Editing a minibinder against a Lar family protein

The target is a restriction alleviation protein of the Lar family from Microvirga aerilata, or possibly one domain of it.

Target sequence: MPDPKPCPVCGGTQFSVGFEETERGVAAFLICDACDEIDETHGPLGQPCGTDADAESEAVLAWNRFIEKHTG

Starting binder sequence: MKGLSEREKLMATLRLIMKKIKETKGMSSEEAVDYIINSLSEEDKELMDVHVENFDKLAPLMSNEYHLEVAEMAAEKWKRIRAAQ

Structure prediction before any mutation:
Amino acid sequence: MPDPKPCPVCGGTQFSVGFEETERGVAAFLICDACDEIDETHGPLGQPCGTDADAESEAVLAWNRFIEKHTG
Amino acid sequence: MKGLSEREKLMATLRLIMKKIKETKGMSSEEAVDYIINSLSEEDKELMDVHVENFDKLAPLMSNEYHLEVAEMAAEKWKRIRAAQ
């Protein structure tokens, strides 16, 4: 599993994982711990998976892809 | 915003934008943008400049669809307002 890219706002490297239940499984998203003081901030939802571990991996990929798309 | 680091400016900007979006609960995206633009204090206007200049860095933290749409539209409108001044 690749490491999450640093938060583009604060440069932080500490993240928590949020989870959402869907019809297709559990999906996850990263939360930058430093930016979490600002309510409702979070990264994009990853692909639904059958396990929390797989969902967490997808959340890291989604976070990294979003940052790469916007920063080049 | 004399004395603030780049990261401090980004955090202050994210804080402002998310606060304003929370105040727009129940509005259409177009109504929300107008509310945000019309409710900016003079200090907020400098942060809106940071928002325009740094949207690419802020966008990953605003992944809710409504949040991202309103934030992007507000940046575009503020950019046009500033260009006209």
């Amino acid at each position: 599993m690749p490491d999450p890219k640093p938060c583009p706002v604060c440069g932080g490297t500490q993240f928590s994982v949020g989870f959402e239940e869907t019809e297709r499984g559990v999906a996850a998203f990263l939360i930058c711990d430093a930016c979490d003081e600002i309510d409702e901030t979070h990264g994009p939802l990853g692909q639904p998976c059958g396990t929390d571990a797989d969902a967490e991996s997808e959340a890291v990929l989604a976070w990294n892809r979003f940052i790469e798309k916007h920063t080049g | 915003m004399k004395g603030l680091s780049e990261r401090e400016k980004l955090m202050a900007t994210l804080r402002l934008i998310m606060k304003k979006i929370k105040e727009t609960k129940g509005m259409s995206s177009e109504e929300a943008v107008d509310y945000i633009i019309n409710s900016l204090s003079e200090e907020d206007k400098e942060l809106m400049d940071v928002h325009v200049e740094n949207f690419d860095k802020l966008a990953p933290l605003m992944s809710n669809e409504y949040h991202l749409e309103v934030a992007e539209m507000a940046a575009e409108k503020w950019k046009r307002i500033r260009a006209a001044q």

All structures and binding outcomes here come from computation, and none has been measured.

Candidate 1. L14W puts tryptophan in the binder's first helix, where Leu14 rests against the target's Ile38 and Thr41. The L14W variant's predicted affinity sinks far below that of the incumbent, the best design so far, which for now is the starting binder. The model cannot place this variant reliably, so there are no new contacts to read. The large indole ring may simply not fit where leucine did.

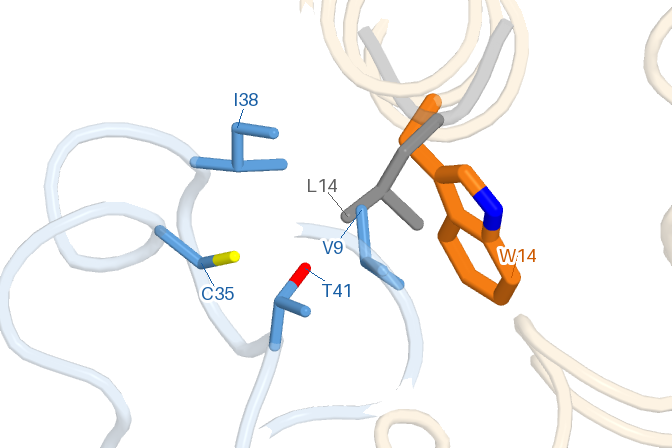
L14W near the target's Val9, Cys35, Ile38 and Thr41, with the old side chain in gray, the new one in orange and target residues in blue. Each close-up shows one of several predicted models, with close polar atoms joined by dashes; the text goes by what most predictions agree on, which may be fewer bonds.

Candidate 2. P60L replaces a proline in the binder's third helix that touches the target's Pro8, Phe66 and Ile67. Carrying P60L, the design is predicted to bind about as well as the incumbent, which stays. Leucine keeps those partners and adds the target's Pro44 and Trp63, but the neighboring binder Leu61 loses the target's Pro8 and Thr41. Gains and losses across the interface may cancel.

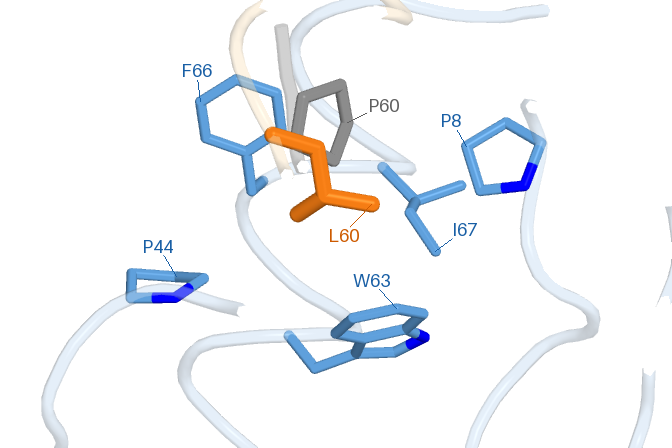
P60L with the target's Pro8, Pro44, Trp63, Phe66 and Ile67.

Candidate 3. S63F alters the loop after the binder's third helix. Ser63 hydrogen-bonds to the backbone of the target's His42 and lies against His42, Gly43 and Pro44. With S63F, the binder is predicted to hold the target less tightly. Phenylalanine touches only His42 and the hydrogen bond is gone, suggesting that a bulky ring keeps the two loops from settling together.

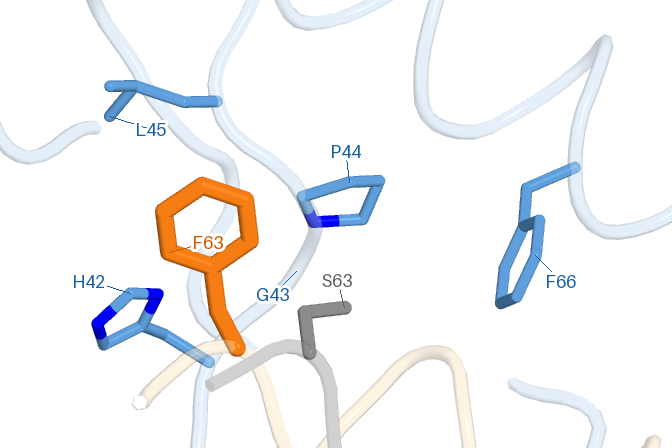
S63F beside the target's His42, Gly43 and Pro44.

Candidate 4. L14E brings a negative charge to the binder leucine that meets the target's Ile38 and Thr41. The variant's computed affinity falls below the incumbent's. Glutamate retains Ile38 but loses Thr41. A carboxylate is costly to shield from water without a positive partner, so this site probably needs a nonpolar side chain as well as a suitable size.

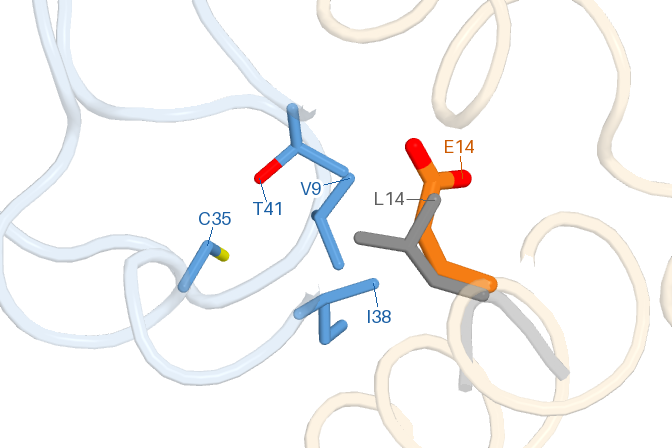
L14E among the target's Val9, Cys35, Ile38 and Thr41.

Candidate 5. P60V returns to the binder proline facing the target's Pro8, Phe66 and Ile67. Carrying P60V, the design is predicted to be a much stronger binder, and it becomes the incumbent. Valine keeps those contacts and adds the target's Trp63, while binder Leu58 reaches the target's Val9. Leucine made these gains too, so contacts alone do not explain the difference. The more compact valine may fit this hydrophobic patch with less strain.

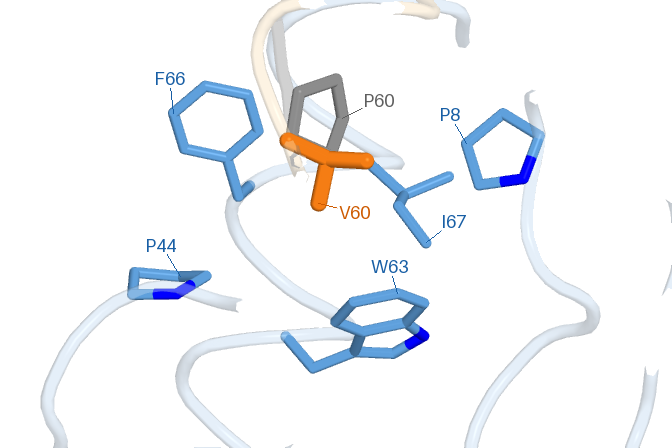
P60V with the target's Pro8, Trp63, Phe66 and Ile67.

Candidate 6. M11G removes a side chain from the binder's first helix, where Met11 spans the target's Val9, Cys35 and Glu37. With M11G, the modelled binder grips the target far less tightly. Glycine only grazes Val9 and Ile38. The edit probably leaves a gap in the interface, and glycine's flexibility may also loosen the helix.

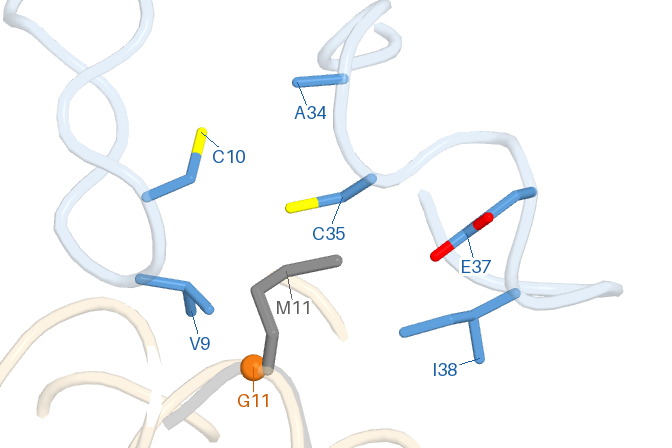
M11G facing the target's Val9, Cys35, Glu37 and Ile38.

Candidate 7. L61N makes a position in the binder's third helix polar. Leu61 nestles among the target's Val9, Cys35, His42 and Trp63, and its backbone hydrogen-bonds to that of His42. The variant's predicted affinity drops below the incumbent's. Asparagine preserves the backbone bond, but its other contacts shrink to Cys35. A short amide seems a poor filler for this largely nonpolar pocket.

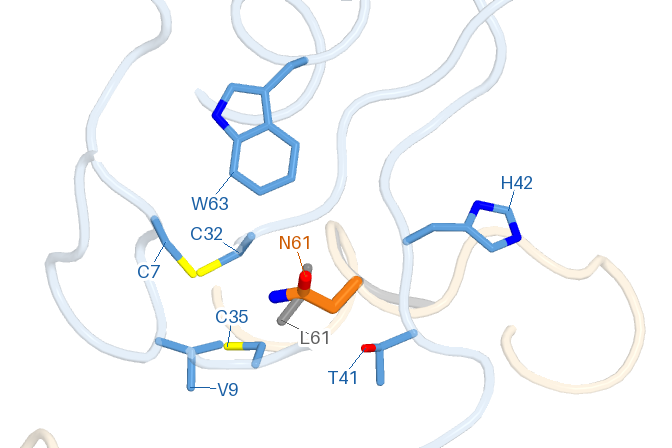
L61N amid the target's Val9, Cys35, His42 and Trp63.

Candidate 8. K57Q neutralizes a lysine in the binder's third helix that leans on the target's Pro8. Carrying K57Q, the design is expected to be a weaker binder than the incumbent. Glutamine keeps Pro8 and adds the target's Thr71, so the contacts give no clear reason. Lysine's positive charge may be useful near this acidic target even without a salt bridge.

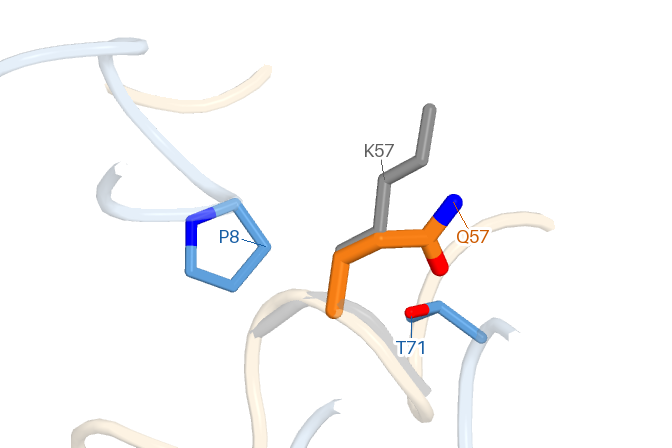
K57Q next to the target's Pro8 and Thr71.

Candidate 9. L61Q tries a longer amide in place of the binder leucine enclosed by the target's Val9, Cys35, His42 and Trp63. With L61Q, the binder is predicted to attach less tightly. Glutamine meets the target's Cys35 and Thr41 and hydrogen-bonds to the His42 backbone. Like asparagine, it loses Val9 and Trp63, and polar bonding apparently cannot replace that hydrophobic contact.

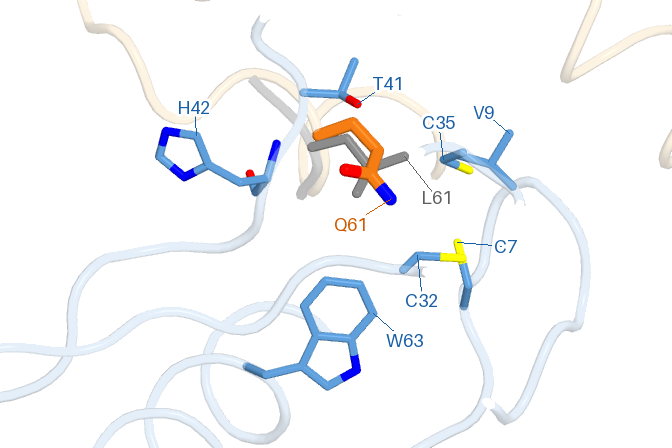
L61Q amid the target's Val9, Cys35, Thr41, His42 and Trp63.

Candidate 10. R7K exchanges one positive residue for another in the binder's first helix. Arg7 touches the target's Cys10 and Gly11 and donates a hydrogen bond to the Cys10 backbone. The variant's computed affinity stays about level with the incumbent's, and the edit is not kept. Lysine still touches Cys10 but makes no hydrogen bond, which suggests that this bond contributes little.

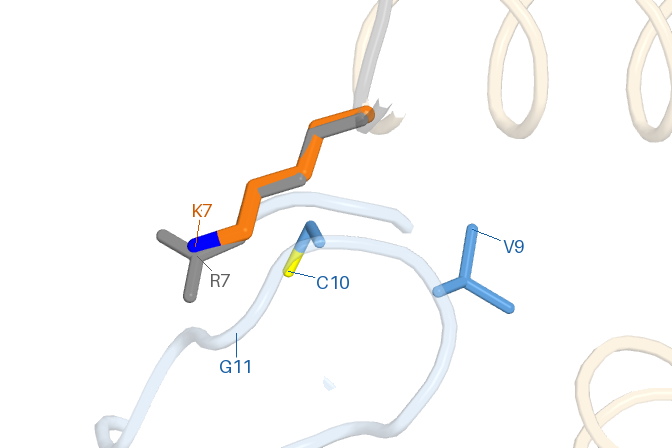
R7K alongside the target's Val9, Cys10 and Gly11.

Candidate 11. M18E changes a methionine in the binder's first helix that lies across the target's Ile38, Glu40 and Thr41. Carrying M18E, the design is predicted to be a far weaker binder. Glutamate keeps Ile38 and Thr41 but loses Glu40. The likely cause is charge repulsion, since this target loop already holds Glu37, Asp39 and Glu40, compounded by the loss of methionine's nonpolar surface.

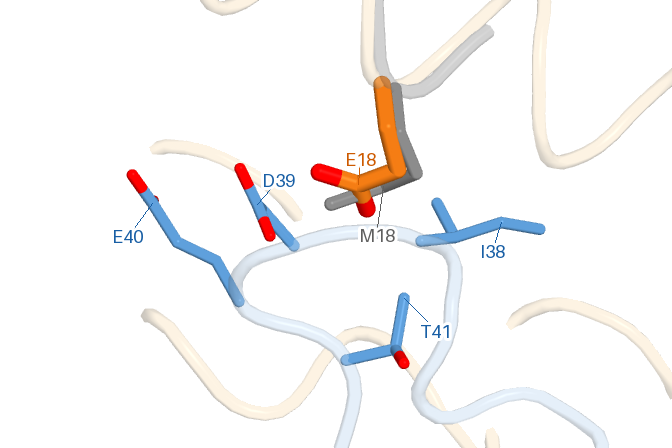
M18E opposite the target's Ile38, Asp39, Glu40 and Thr41.

Candidate 12. R15N shortens and neutralizes an arginine in the binder's first helix that forms a salt bridge with the target's Glu37 and rests on Ile38. With R15N, the binder is expected to hold the target less tightly. Asparagine still touches Ile38, but it has no charge to pair with Glu37. The missing salt bridge probably accounts for the decline.

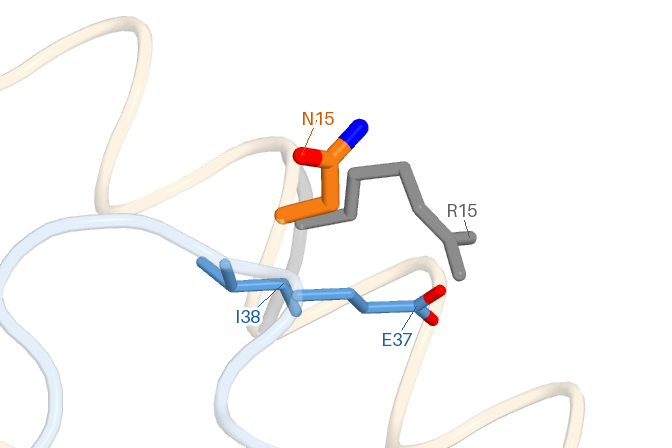
R15N with the target's Glu37 and Ile38.

Candidate 13. L10M swaps a leucine in the binder's first helix, in contact with the target's Val9, for methionine. The variant's predicted affinity rises above the incumbent's, so L10M is carried forward alongside P60V. Methionine touches the same Val9, and binder Met11 actually loses its contact there. The contacts leave the gain unexplained, though a flexible, unbranched chain may mold better to the valine.

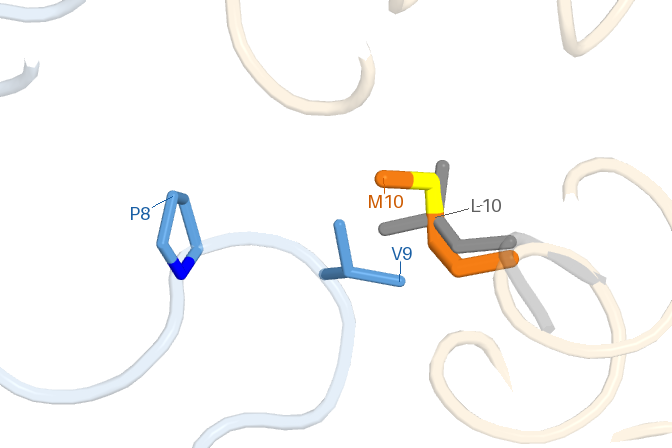
L10M near the target's Pro8 and Val9.

Candidate 14. L61V places a smaller hydrophobic residue where binder Leu61 meets the target's Val9, Cys35, His42 and Trp63. Carrying L61V, the design is modelled as a weaker binder than the incumbent. Valine keeps Val9, Trp63 and the backbone bond and picks up the target's Thr41, but it no longer sits against Cys35 or His42. Taken with the two amides, this implies that the pocket needs both leucine's reach and its nonpolar character.

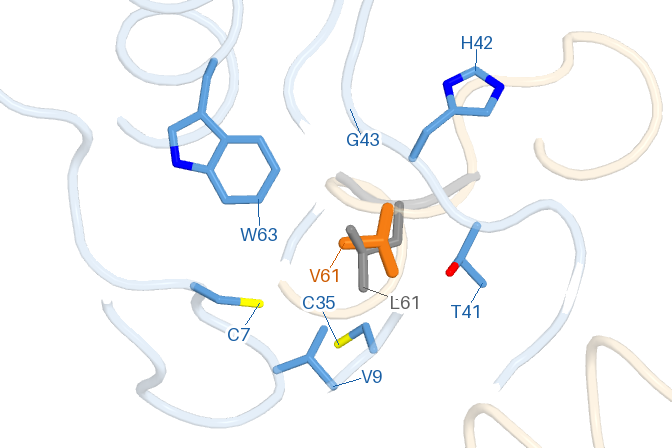
L61V amid the target's Val9, Cys35, Thr41, His42 and Trp63.

Candidate 15. L14F introduces an aromatic ring at binder Leu14, which in the incumbent touches the target's Cys35, Ile38 and Thr41. With L14F, the binder is predicted to bind far less tightly. Phenylalanine trades Cys35 for the target's Val9, while binder Met11 and Met18 lose the target's Glu37 and Glu40, respectively. In keeping with the tryptophan result, the ring may be too bulky to let the helix seat properly.

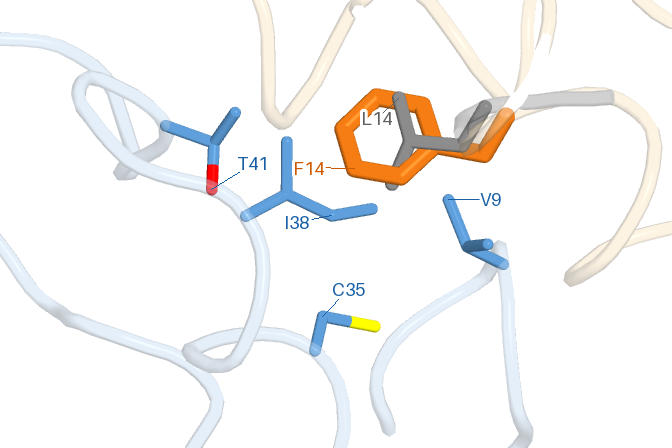
L14F among the target's Val9, Cys35, Ile38 and Thr41.

Candidate 16. M10I puts a branched side chain in place of binder Met10, which touches the target's Val9. The variant's computed affinity falls far below the incumbent's. Isoleucine still meets Val9, but binder Leu58 loses that contact and binder Arg7 loses its hydrogen bond to the target's Cys10. Unlike leucine and methionine, isoleucine branches right beside the backbone, which may disturb how its neighbors sit.

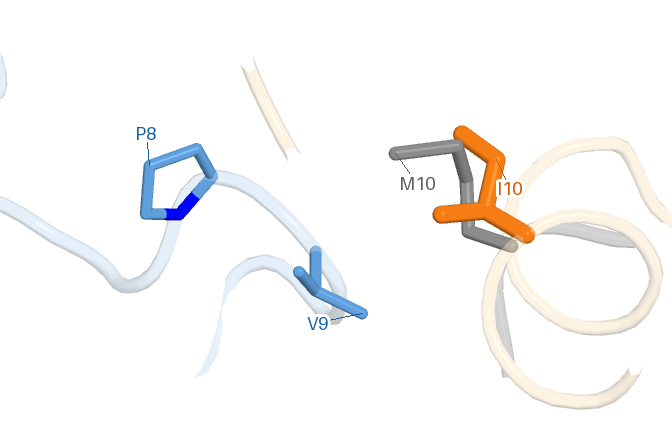
M10I near the target's Pro8 and Val9.

Candidate 17. S63G strips the side chain from the binder's loop serine, which now touches the target's His42 and hydrogen-bonds to the backbone of His42 and Gly43. Carrying S63G, the design is predicted to be a stronger binder, and it takes over as the incumbent. Binder Gly63 and Met62 both join Leu61 in backbone-to-backbone hydrogen bonds with His42. Glycine's small size and flexibility probably allow a close approach that phenylalanine obstructs.

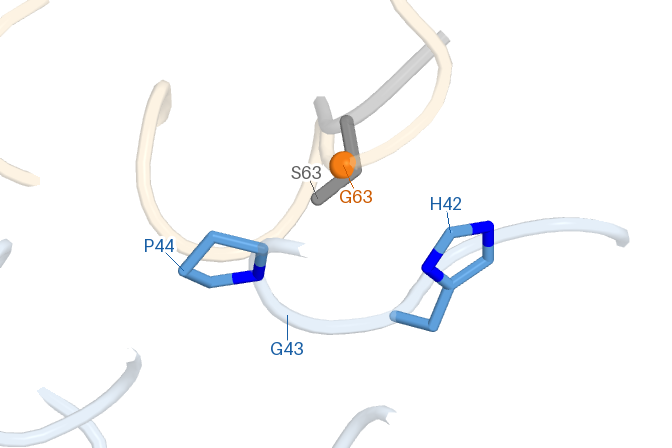
S63G beside the target's His42, Gly43 and Pro44.

Candidate 18. K22R replaces a lysine in the binder's first helix that forms a salt bridge with the target's Asp39. With K22R, the binder is expected to hold the target about as tightly, and the incumbent stands. Arginine only brushes Asp39. Either the salt bridge matters little or a nearby positive charge is enough.

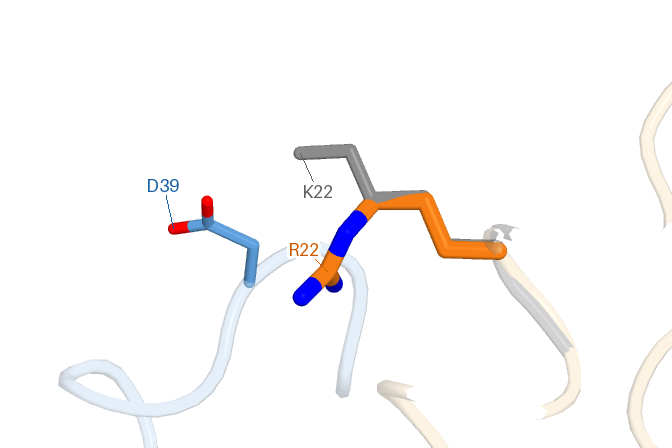
K22R facing the target's Asp39.

The best design overall carries L10M/P60V/S63G. It is predicted to bind far more strongly than the starting design, and its interface is modelled with confidence.

Final binder sequence: MKGLSEREKMMATLRLIMKKIKETKGMSSEEAVDYIINSLSEEDKELMDVHVENFDKLAVLMGNEYHLEVAEMAAEKWKRIRAAQ

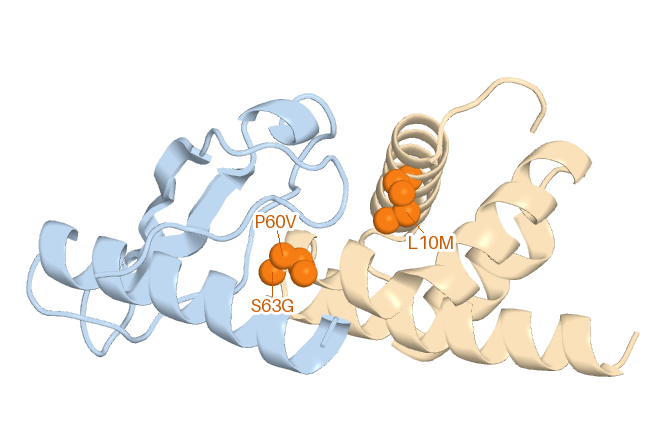
The final complex, with the target in pale blue, the binder in pale orange and the side chains that differ from the start as orange spheres.

The predictions favor a binder whose hydrophobic side chains are closely matched to the space available. In the third helix, that means a compact valine at position 60, against the target's Pro8, Trp63, Phe66 and Ile67, and leucine at 61, in the pocket lined by the target's Cys7, Val9, Cys35 and Trp63. In the first helix, they favor methionine at 10 against the target's Val9, methionine at 11 over Cys35 and Glu37, and Leu14 and Met18 along the target's Ile38 and Thr41.

Around this core, the predictions favor glycine at binder position 63, where the backbone can pair with that of the target's His42. They also favor the binder's Arg15 opposite the target's Glu37 and, for less clear reasons, its Lys57. Lysine and arginine appear interchangeable at binder positions 7 and 22.

The binder changes to avoid, by these predictions, are aromatic rings at 14 or 63, acidic residues at 14 or 18, polar or shorter side chains at 61, glycine at 11 and isoleucine at 10. Touching more of the target does not by itself raise predicted affinity, and shape and charge seem the better guides.